The target was a DUF3244 domain-containing protein from Flavobacteriaceae.

Target sequence: MKFIVLLISLVTLLSCSRATEIIIDQALPGFKTLDIGIKNNTNTKFLRTEIVTSNGNLVFQQIEPNSYSNFYEISAIYSEVEITVQTANGYYSFLPSSYGEDTKVTQGNYYFEVSIEIPGNNLVVTRKSF

Starting nanobody, numbered sequentially along the chain: ELQLVESGGGLVQAGGSLTVSCAASGRPISELAAGWSRQAPGKERELVAGIYSDGVTKYADSVKGRFTISRDNAKNTLYLQMNSLKPEDTAMYYCAARVVGIPGGEPTNPVVYWGQGTQVTVSG

Folding the sequences together gives this model.
């Protein structure tokens, strides 16, 4: 810890962030990371949000309007997934139209941007990268 | 901020077993991709085992079948059970985890946090 923390601190003070990121990534070269979160793209608080995965549901705590959730680091996800959102005004869902294996990803930084479609109980969901 | 503290290292005879632990604080380990890397003197650090938040595991070929990564979400602790130990497993073992932060309300590229390491020495 001390040696590694000291090197990271010195590098951030003396060098560009690219060099630090390269060192950190090389420390875990065979461990691909897929980061998944939710962007609440509404003016309504999400009281409970769930993403259905093959290994169980990802449950997100309250997500403030126009804000991001915490992120989960999982092994794989499709471009479209079932998402449910509970608000003070009701229960909303998005059901994917297809499950193509060619839309499955196993690494990268993503969030699902979620809006509520009016009228009805549908969500508009778009997977975005960051 | 996430902190990781390893424990459980020591001296063990070849063929023996040892479990090392990594206590996490500051973030729930259930949300993270976390794992163990090791570094022997004069060698590069290498990934040994990893576990995703959805429970999927990965192992280096050199430890497959002998080592088992696990976690206890209630204790916020990551484990590495090492069986059939060999002298070439002698190394400093480091716990690591990747974290997406949200500074200023926007997500960042993940950052890796490391523990201090715990020494495992296999004699014989």
């Amino acid at each position: 810890m001390k040696f590694i923390v000291l090197l990271i601190s010195l590098v951030t003070l003396l060098s560009c962030s690219r060099a630090t990121e390269i060192i950190i990534d090389q420390a875990l070269p065979g461990f691909k990371t897929l980061d998944i979160g939710i962007k609440n793209n509404t003016n309504t608080k999400f009281l409970r949000t769930e993403i259905v995965t093959s290994n169980g549901n990802l449950v997100f705590q309250q997500i403030e309007p126009n804000s991001y959730s915490n992120f989960y680091e999982i092994s794989a996800i499709y471009s479209e997934v079932e998402i449910t959102v509970q608000t003070a005004n009701g229960y909303y869902s998005f059901l994917p139209s297809s499950y193509g294996e060619d839309t499955k990803v196993t690494q990268g930084n993503y969030y699902f941007e979620v809006s509520i479609e009016i009228p009805g109980n549908n969500l508009v969901v778009t997977r975005k990268s960051f | 901020e996430l902190q990781l503290v390893e424990s459980g290292g020591g001296l063990v005879q070849a063929g023996g077993s040892l479990t090392v632990s990594c206590a996490a604080s500051g973030r729930p380990i259930s949300e993270l991709a976390a794992g163990w890397s090791r570094q022997a003197p004069g060698k590069e650090r290498e990934l040994v085992a990893g576990i995703y938040s959805d429970g999927v595991t990965k192992y280096a070929d050199s430890v497959k079948g002998r080592f088992t990564i696990s976690r206890d979400n209630a204790k916020n602790t990551l484990y590495l059970q090492m069986n059939s130990l060999k002298p070439e497993d002698t190394a400093m073992y480091y716990c690591a985890a990747r974290v997406v932060g949200i500074p200023g309300g926007e997500p960042t590229n993940p950052v890796v946090y490391w523990g201090q390491g715990t020494q495992v020495t296999v004699s014989g």

All structures and binding outcomes here were computed, and none was tested by experiment.

## Round 1: CDR2 and CDR3 together

Binding was modelled for p.Ile51Phe with p.Val100His, and the pair hurt it. In the parent, Val100 in CDR3 rested against target Asp35, Phe71 and Phe130, while Ile51 in CDR2 only grazed target Phe31. The mutant could not be placed reliably on the target, so there were no new contacts to explain the loss. Both mutations were dropped.

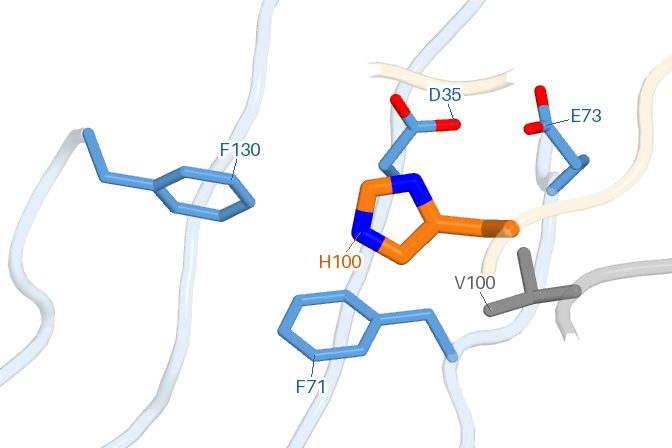
Binder p.Val100His with target Asp35, Phe71, Glu73 and Phe130, showing the old side chain in gray, the new one in orange and the target residues in blue. Throughout, dashed lines are the polar contacts of just the one model drawn; the text goes by what most predictions agree on, which may be fewer bonds.

## Round 2: position 98

With p.Arg98Ile, the binder was predicted to hold the target more firmly. Arg98 in CDR3 had contacted target Leu28 and hydrogen-bonded to Thr33, whereas isoleucine lay against target Ile24 and Phe31. A compact side chain probably suited this largely hydrophobic patch better than a long, charged one. Elsewhere, binder Ser37 gained a hydrogen bond to the backbone of target Ala27, although binder Asp54 lost its bonds to target Ser75. This design became the parent.

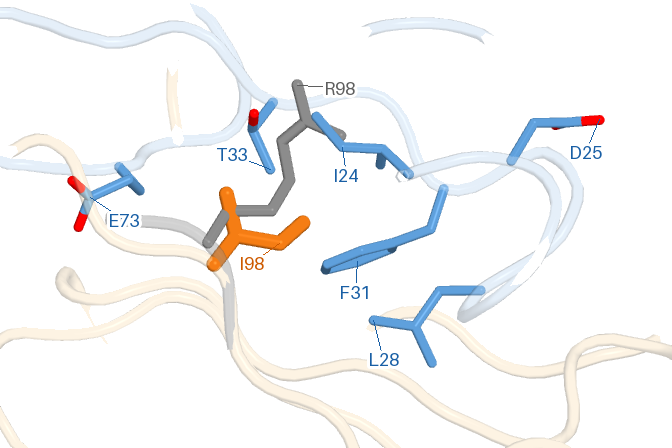
Binder p.Arg98Ile among target Ile24, Leu28, Phe31 and Thr33.

## Round 3: position 100

The prediction placed p.Val100Pro above the parent. Proline kept valine's contacts with target Asp35 and Phe71, gave up Phe130, and added Tyr72. Having no amide hydrogen, it could not donate a backbone hydrogen bond, and the bond to target Glu73 gave way to simple packing. The ring may have compensated by holding CDR3 in a suitable shape. Pro100 was carried forward.

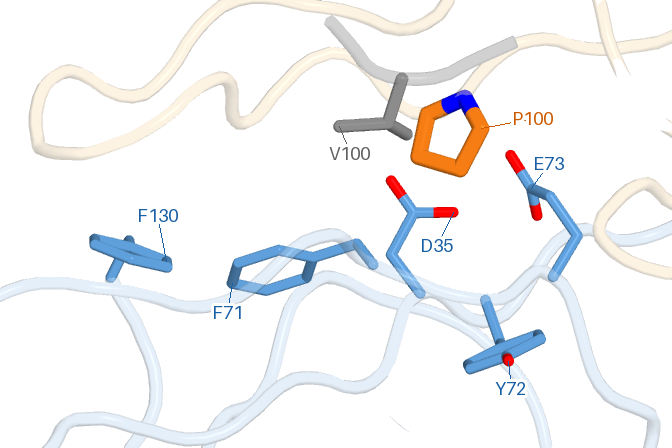
Binder p.Val100Pro beside target Asp35, Phe71, Tyr72, Glu73 and Phe130.

## Round 4: positions 58 and 110

Together, p.Lys58Leu and p.Pro110Met hurt predicted binding badly. Leu58 in CDR2 touched target Phe31, as lysine had. In CDR3, Pro110 had only skimmed target Thr20, Ile24 and Asp35, and methionine reached Thr33 instead. These contacts did not explain so large a drop. Losing either the lysine's charge or the proline's rigidity could have mattered, and the parent was kept.

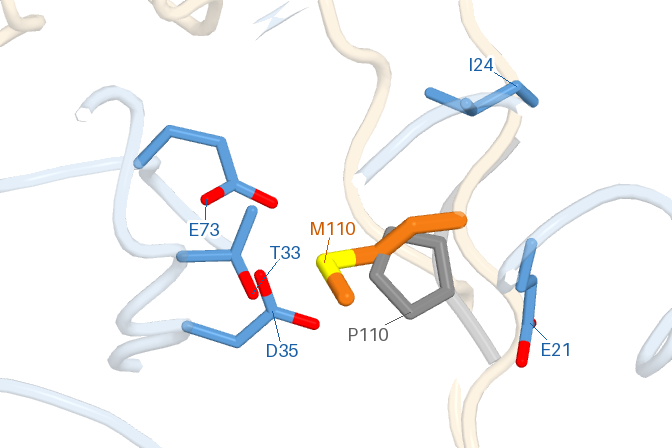
Binder p.Pro110Met near target Ile24, Thr33 and Asp35.

## Round 5: histidine at 98

With p.Ile98His, the modelled binder held the target about as firmly as before. Isoleucine contacted target Leu28, Phe31 and Glu73 in this parent, while histidine sat against Thr20, Ile24, Thr33 and Glu73 and hydrogen-bonded to that glutamate. The polar gain seemingly offset the lost hydrophobic contacts, suggesting that the site did not strictly need an aliphatic residue. Ile98 stayed.

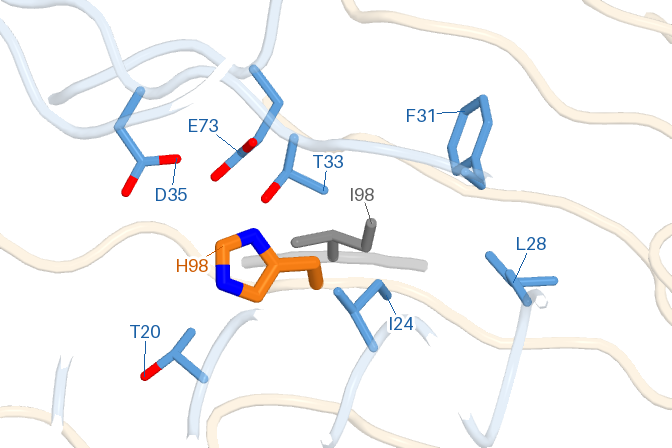
Binder p.Ile98His surrounded by target Thr20, Ile24, Leu28, Phe31, Thr33 and Glu73.

## Round 6: positions 54, 106 and 109

The combination of p.Asp54Glu, p.Glu106Arg and p.Asn109Pro came out above the parent in predicted binding. Glu54 in CDR2 kept aspartate's contact with target Ile74 and its hydrogen bond to Ser75, lost touch with Asn55, and added a bond to the Ser75 backbone. In CDR3, Pro109 settled onto target Thr20, which asparagine had only brushed. Neither residue at binder position 106 made a lasting contact.

Longer reach at 54 and better packing at 109 were both plausible contributors, but neither was tested alone. All three mutations entered the parent.

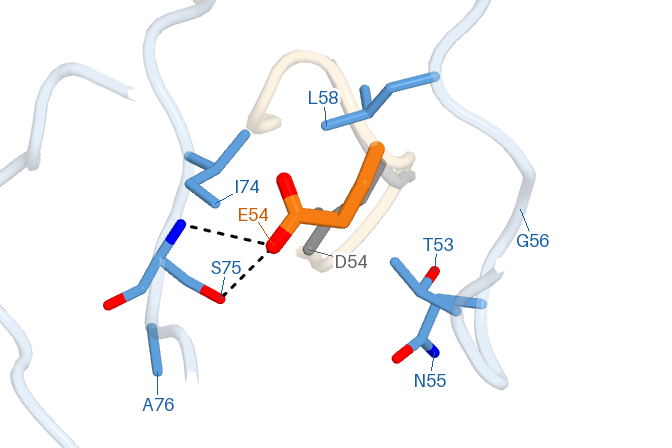
Binder p.Asp54Glu with target Asn55, Ile74 and Ser75.

## Round 7: three reversions

Binding was computed for p.Glu54Asp, p.Ile98Arg and p.Pro109Asn, which together weakened it sharply. Asp54 still touched target Ile74 but lost the hydrogen bonds to Ser75, and Asn109 let go of target Thr20. Arg98 exchanged packing against target Ile24 and Phe31 for a hydrogen bond to Thr33 and a salt bridge with Glu73. Charged groups pay to shed their water, which may be why the salt bridge did not cover the losses. The reversions were discarded.

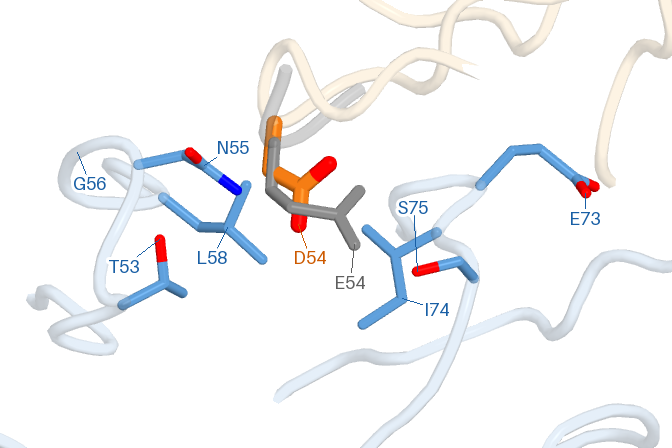
Binder p.Glu54Asp near target Asn55, Glu73, Ile74 and Ser75.

## Round 8: two CDR3 prolines

Carrying p.Pro103Ile and p.Pro107Glu, the binder was expected to grip about as firmly as the parent. Ile103 lost the proline's contact with target Asn70, while Glu107 stayed against target Phe130 and added a hydrogen bond to target Asn109. Farther away, binder Lys58 lost its hold on target Gly30 and Phe31. Gains and losses apparently cancelled, and both prolines were retained.

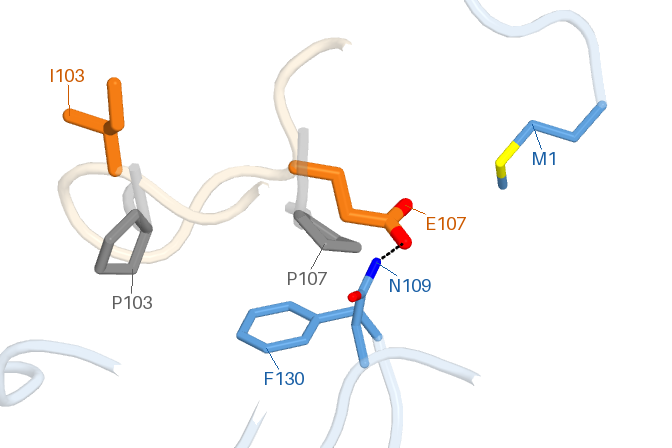
Binder p.Pro107Glu and p.Pro103Ile with target Met1, Asn109 and Phe130, the old binder overlaid on the new pose.

## Round 9: position 103

Modelling put p.Pro103Arg roughly level with the parent. The contact with target Asn70 disappeared again, and arginine found no steady partner, although binder Pro107 picked up target Phe71. Along with the previous round, this suggested that little depended on the side chain at 103. The parent was unchanged.

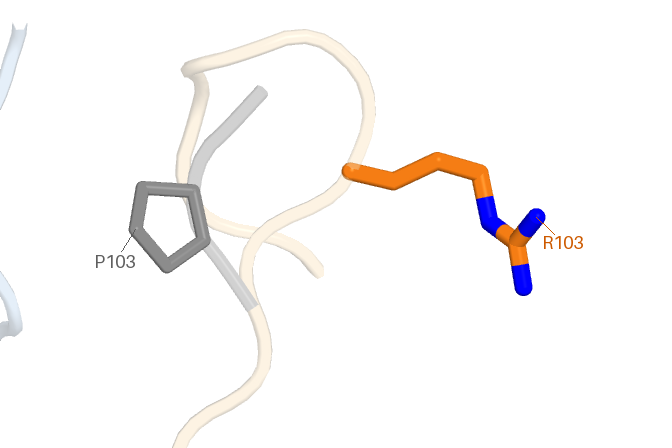
Binder p.Pro103Arg, with the old binder overlaid on the new pose and no target residue near enough to draw.

## Round 10: position 56

The CDR2 mutation p.Val56Tyr neither helped nor hurt predicted binding. Tyrosine met the same target residues as valine, Asn55 and Ser75, and these small polar side chains probably offered a large ring little extra surface. Binder Glu54 gained contacts with target Asn55 and Gly56, while binder Lys58 came off target Phe31. Val56 remained.

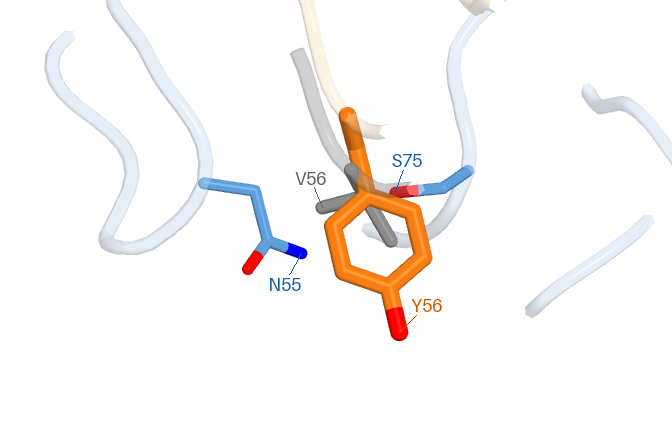
Binder p.Val56Tyr beside target Asn55 and Ser75.

## Round 11: position 35

With p.Gly35Glu in CDR1, the binder held the target far less firmly in the prediction. Glycine had made only glancing contact with target Leu28. Glutamate pressed against both Leu28 and Phe31, and the binder shifted. Its framework residues Ser37, Arg45 and Leu47 lost their contacts with target Ala27, Pro29 and Leu28, respectively. Added bulk, a charge beside hydrophobic residues, or both were the likely cause. Gly35 was kept.

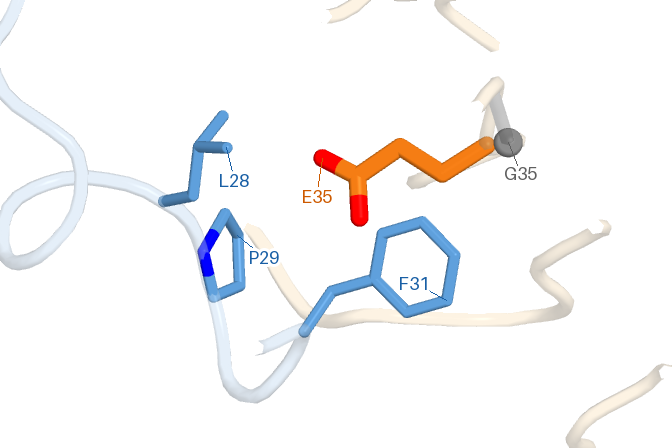
Binder p.Gly35Glu with target Leu28, Pro29 and Phe31, the old binder superimposed on the new pose.

## Round 12: position 50

Computed binding for p.Gly50Phe in CDR2 fell below the parent's. The new ring lay against target Phe31, which glycine had hardly reached, but the pose moved again. Binder Ser37 lost its bond to target Ala27 and binder Tyr52 left target Thr33, even as binder Pro100 gained contacts. As at position 35, glycine probably left room that the target needed. The mutation was dropped.

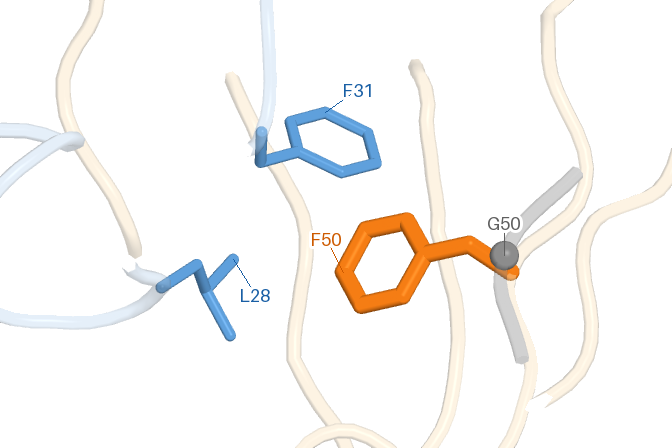
Binder p.Gly50Phe next to target Leu28 and Phe31.

## Round 13: two reversions

Binding was predicted for p.Glu54Asp with p.Ile98Arg, and it suffered greatly. Asp54 again lost the hydrogen bonds to target Ser75. Arg98 bonded to target Thr33 and Glu73 and this time kept contact with Ile24, but still lost Phe31. Since binder Pro109 was present, these two reversions were enough for a large drop without the third from round 7. Their separate shares remained unclear, and neither was kept.

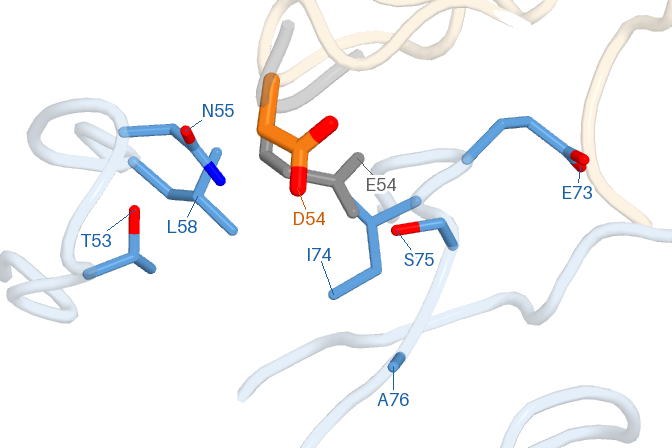
Binder p.Glu54Asp among target Asn55, Glu73, Ile74, Ser75 and Ala76.

## Round 14: positions 31 and 54

With p.Glu31Tyr and p.Glu54Tyr, the binder's predicted hold grew firmer. Tyr54 gave up glutamate's hydrogen bonds to target Ser75 and lay along Glu73, Ile74 and Ser75. Next door, binder Ser53 gained hydrogen bonds to target Glu73, and binder Tyr52 traded target Ile74 and Ser75 for Glu73.

In CDR1, Glu31 had scarcely touched target Tyr72, and Tyr31 had no stable contact. The contacts therefore pointed toward position 54, but the mutations were not separated, and each also removed a negative charge. Both were carried forward.

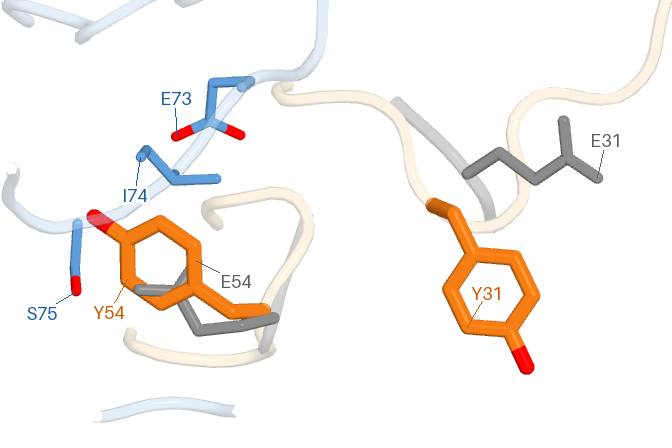
Binder p.Glu54Tyr and p.Glu31Tyr with target Glu73, Ile74 and Ser75, the old binder overlaid on the new pose.

## Round 15: positions 51, 58 and 100

The prediction placed the combination of p.Ile51Phe, p.Lys58Val and p.Pro100His far below the parent. Phe51, like isoleucine, only grazed target Phe31. Val58 kept contact with that ring but lost lysine's hydrogen bond to the backbone of target Gly30. His100 retained target Phe71 and added hydrogen bonds to Asp35 and Glu73, while binder Ser53 lost bonds to that same glutamate and binder Tyr54 moved off it. Histidine may have competed for target Glu73, though no single mutation could be blamed. All three were rejected.

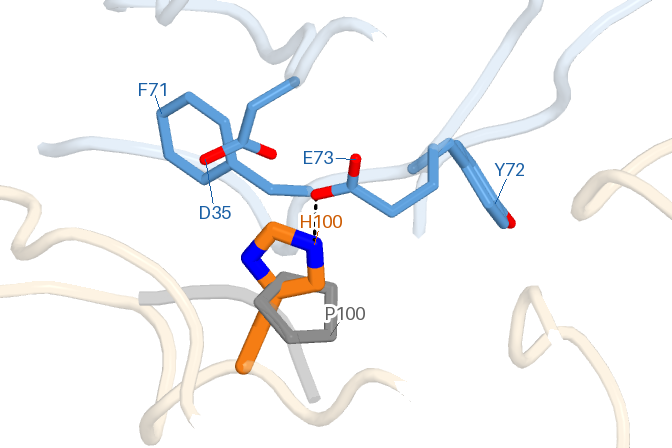
Binder p.Pro100His with target Asp35, Phe71, Tyr72 and Glu73, the old binder superimposed on the new pose.

## The final design and what the predictions favored

The best design came from round 14. It carried p.Glu31Tyr, p.Asp54Tyr, p.Arg98Ile, p.Val100Pro, p.Glu106Arg and p.Asn109Pro, had a confidently modelled interface, and was predicted to bind far better than the start.

Final sequence: ELQLVESGGGLVQAGGSLTVSCAASGRPISYLAAGWSRQAPGKERELVAGIYSYGVTKYADSVKGRFTISRDNAKNTLYLQMNSLKPEDTAMYYCAAIVPGIPGGRPTPPVVYWGQGTQVTVSG

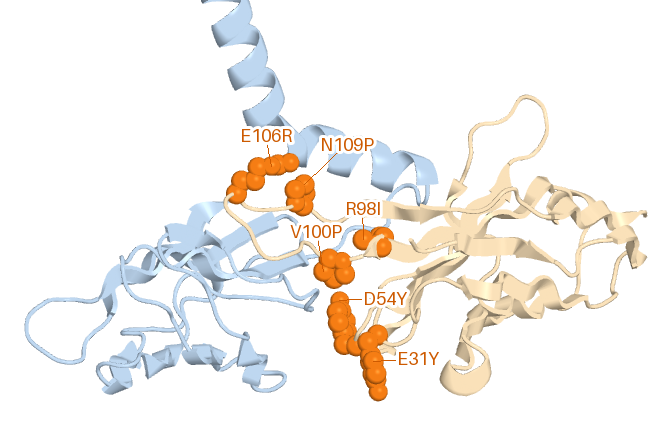
The final complex, with the target in pale blue, the binder in pale orange and the side chains that differ from the start as orange spheres.

The predictions favored hydrophobic cover for the target stretch from Ile23 to Phe31, supplied by binder Leu47, Ala96, Ile98, Val112 and Trp114. Binder Ser37, Tyr52 and Lys58 added hydrogen bonds to the nearby target backbone. At binder position 98, isoleucine beat arginine, and histidine did about as well as isoleucine.

Along target Glu73 to Ser75, the favored designs had hydrogen bonds from binder Ser53 and something larger than aspartate at 54, with tyrosine in the best one. In CDR3, Pro100 against target Phe71 helped on its own, while Pro109 against target Thr20 arrived as part of a favorable set. Binder positions 56 and 103 tolerated the substitutions tried without benefiting.

The predictions argued against arginine at 98 and against large side chains replacing binder Gly35 or Gly50. Phe51, His100, Met110 and replacements of Lys58 in the binder appeared only in losing combinations, so they warranted caution, although none was shown to be harmful alone.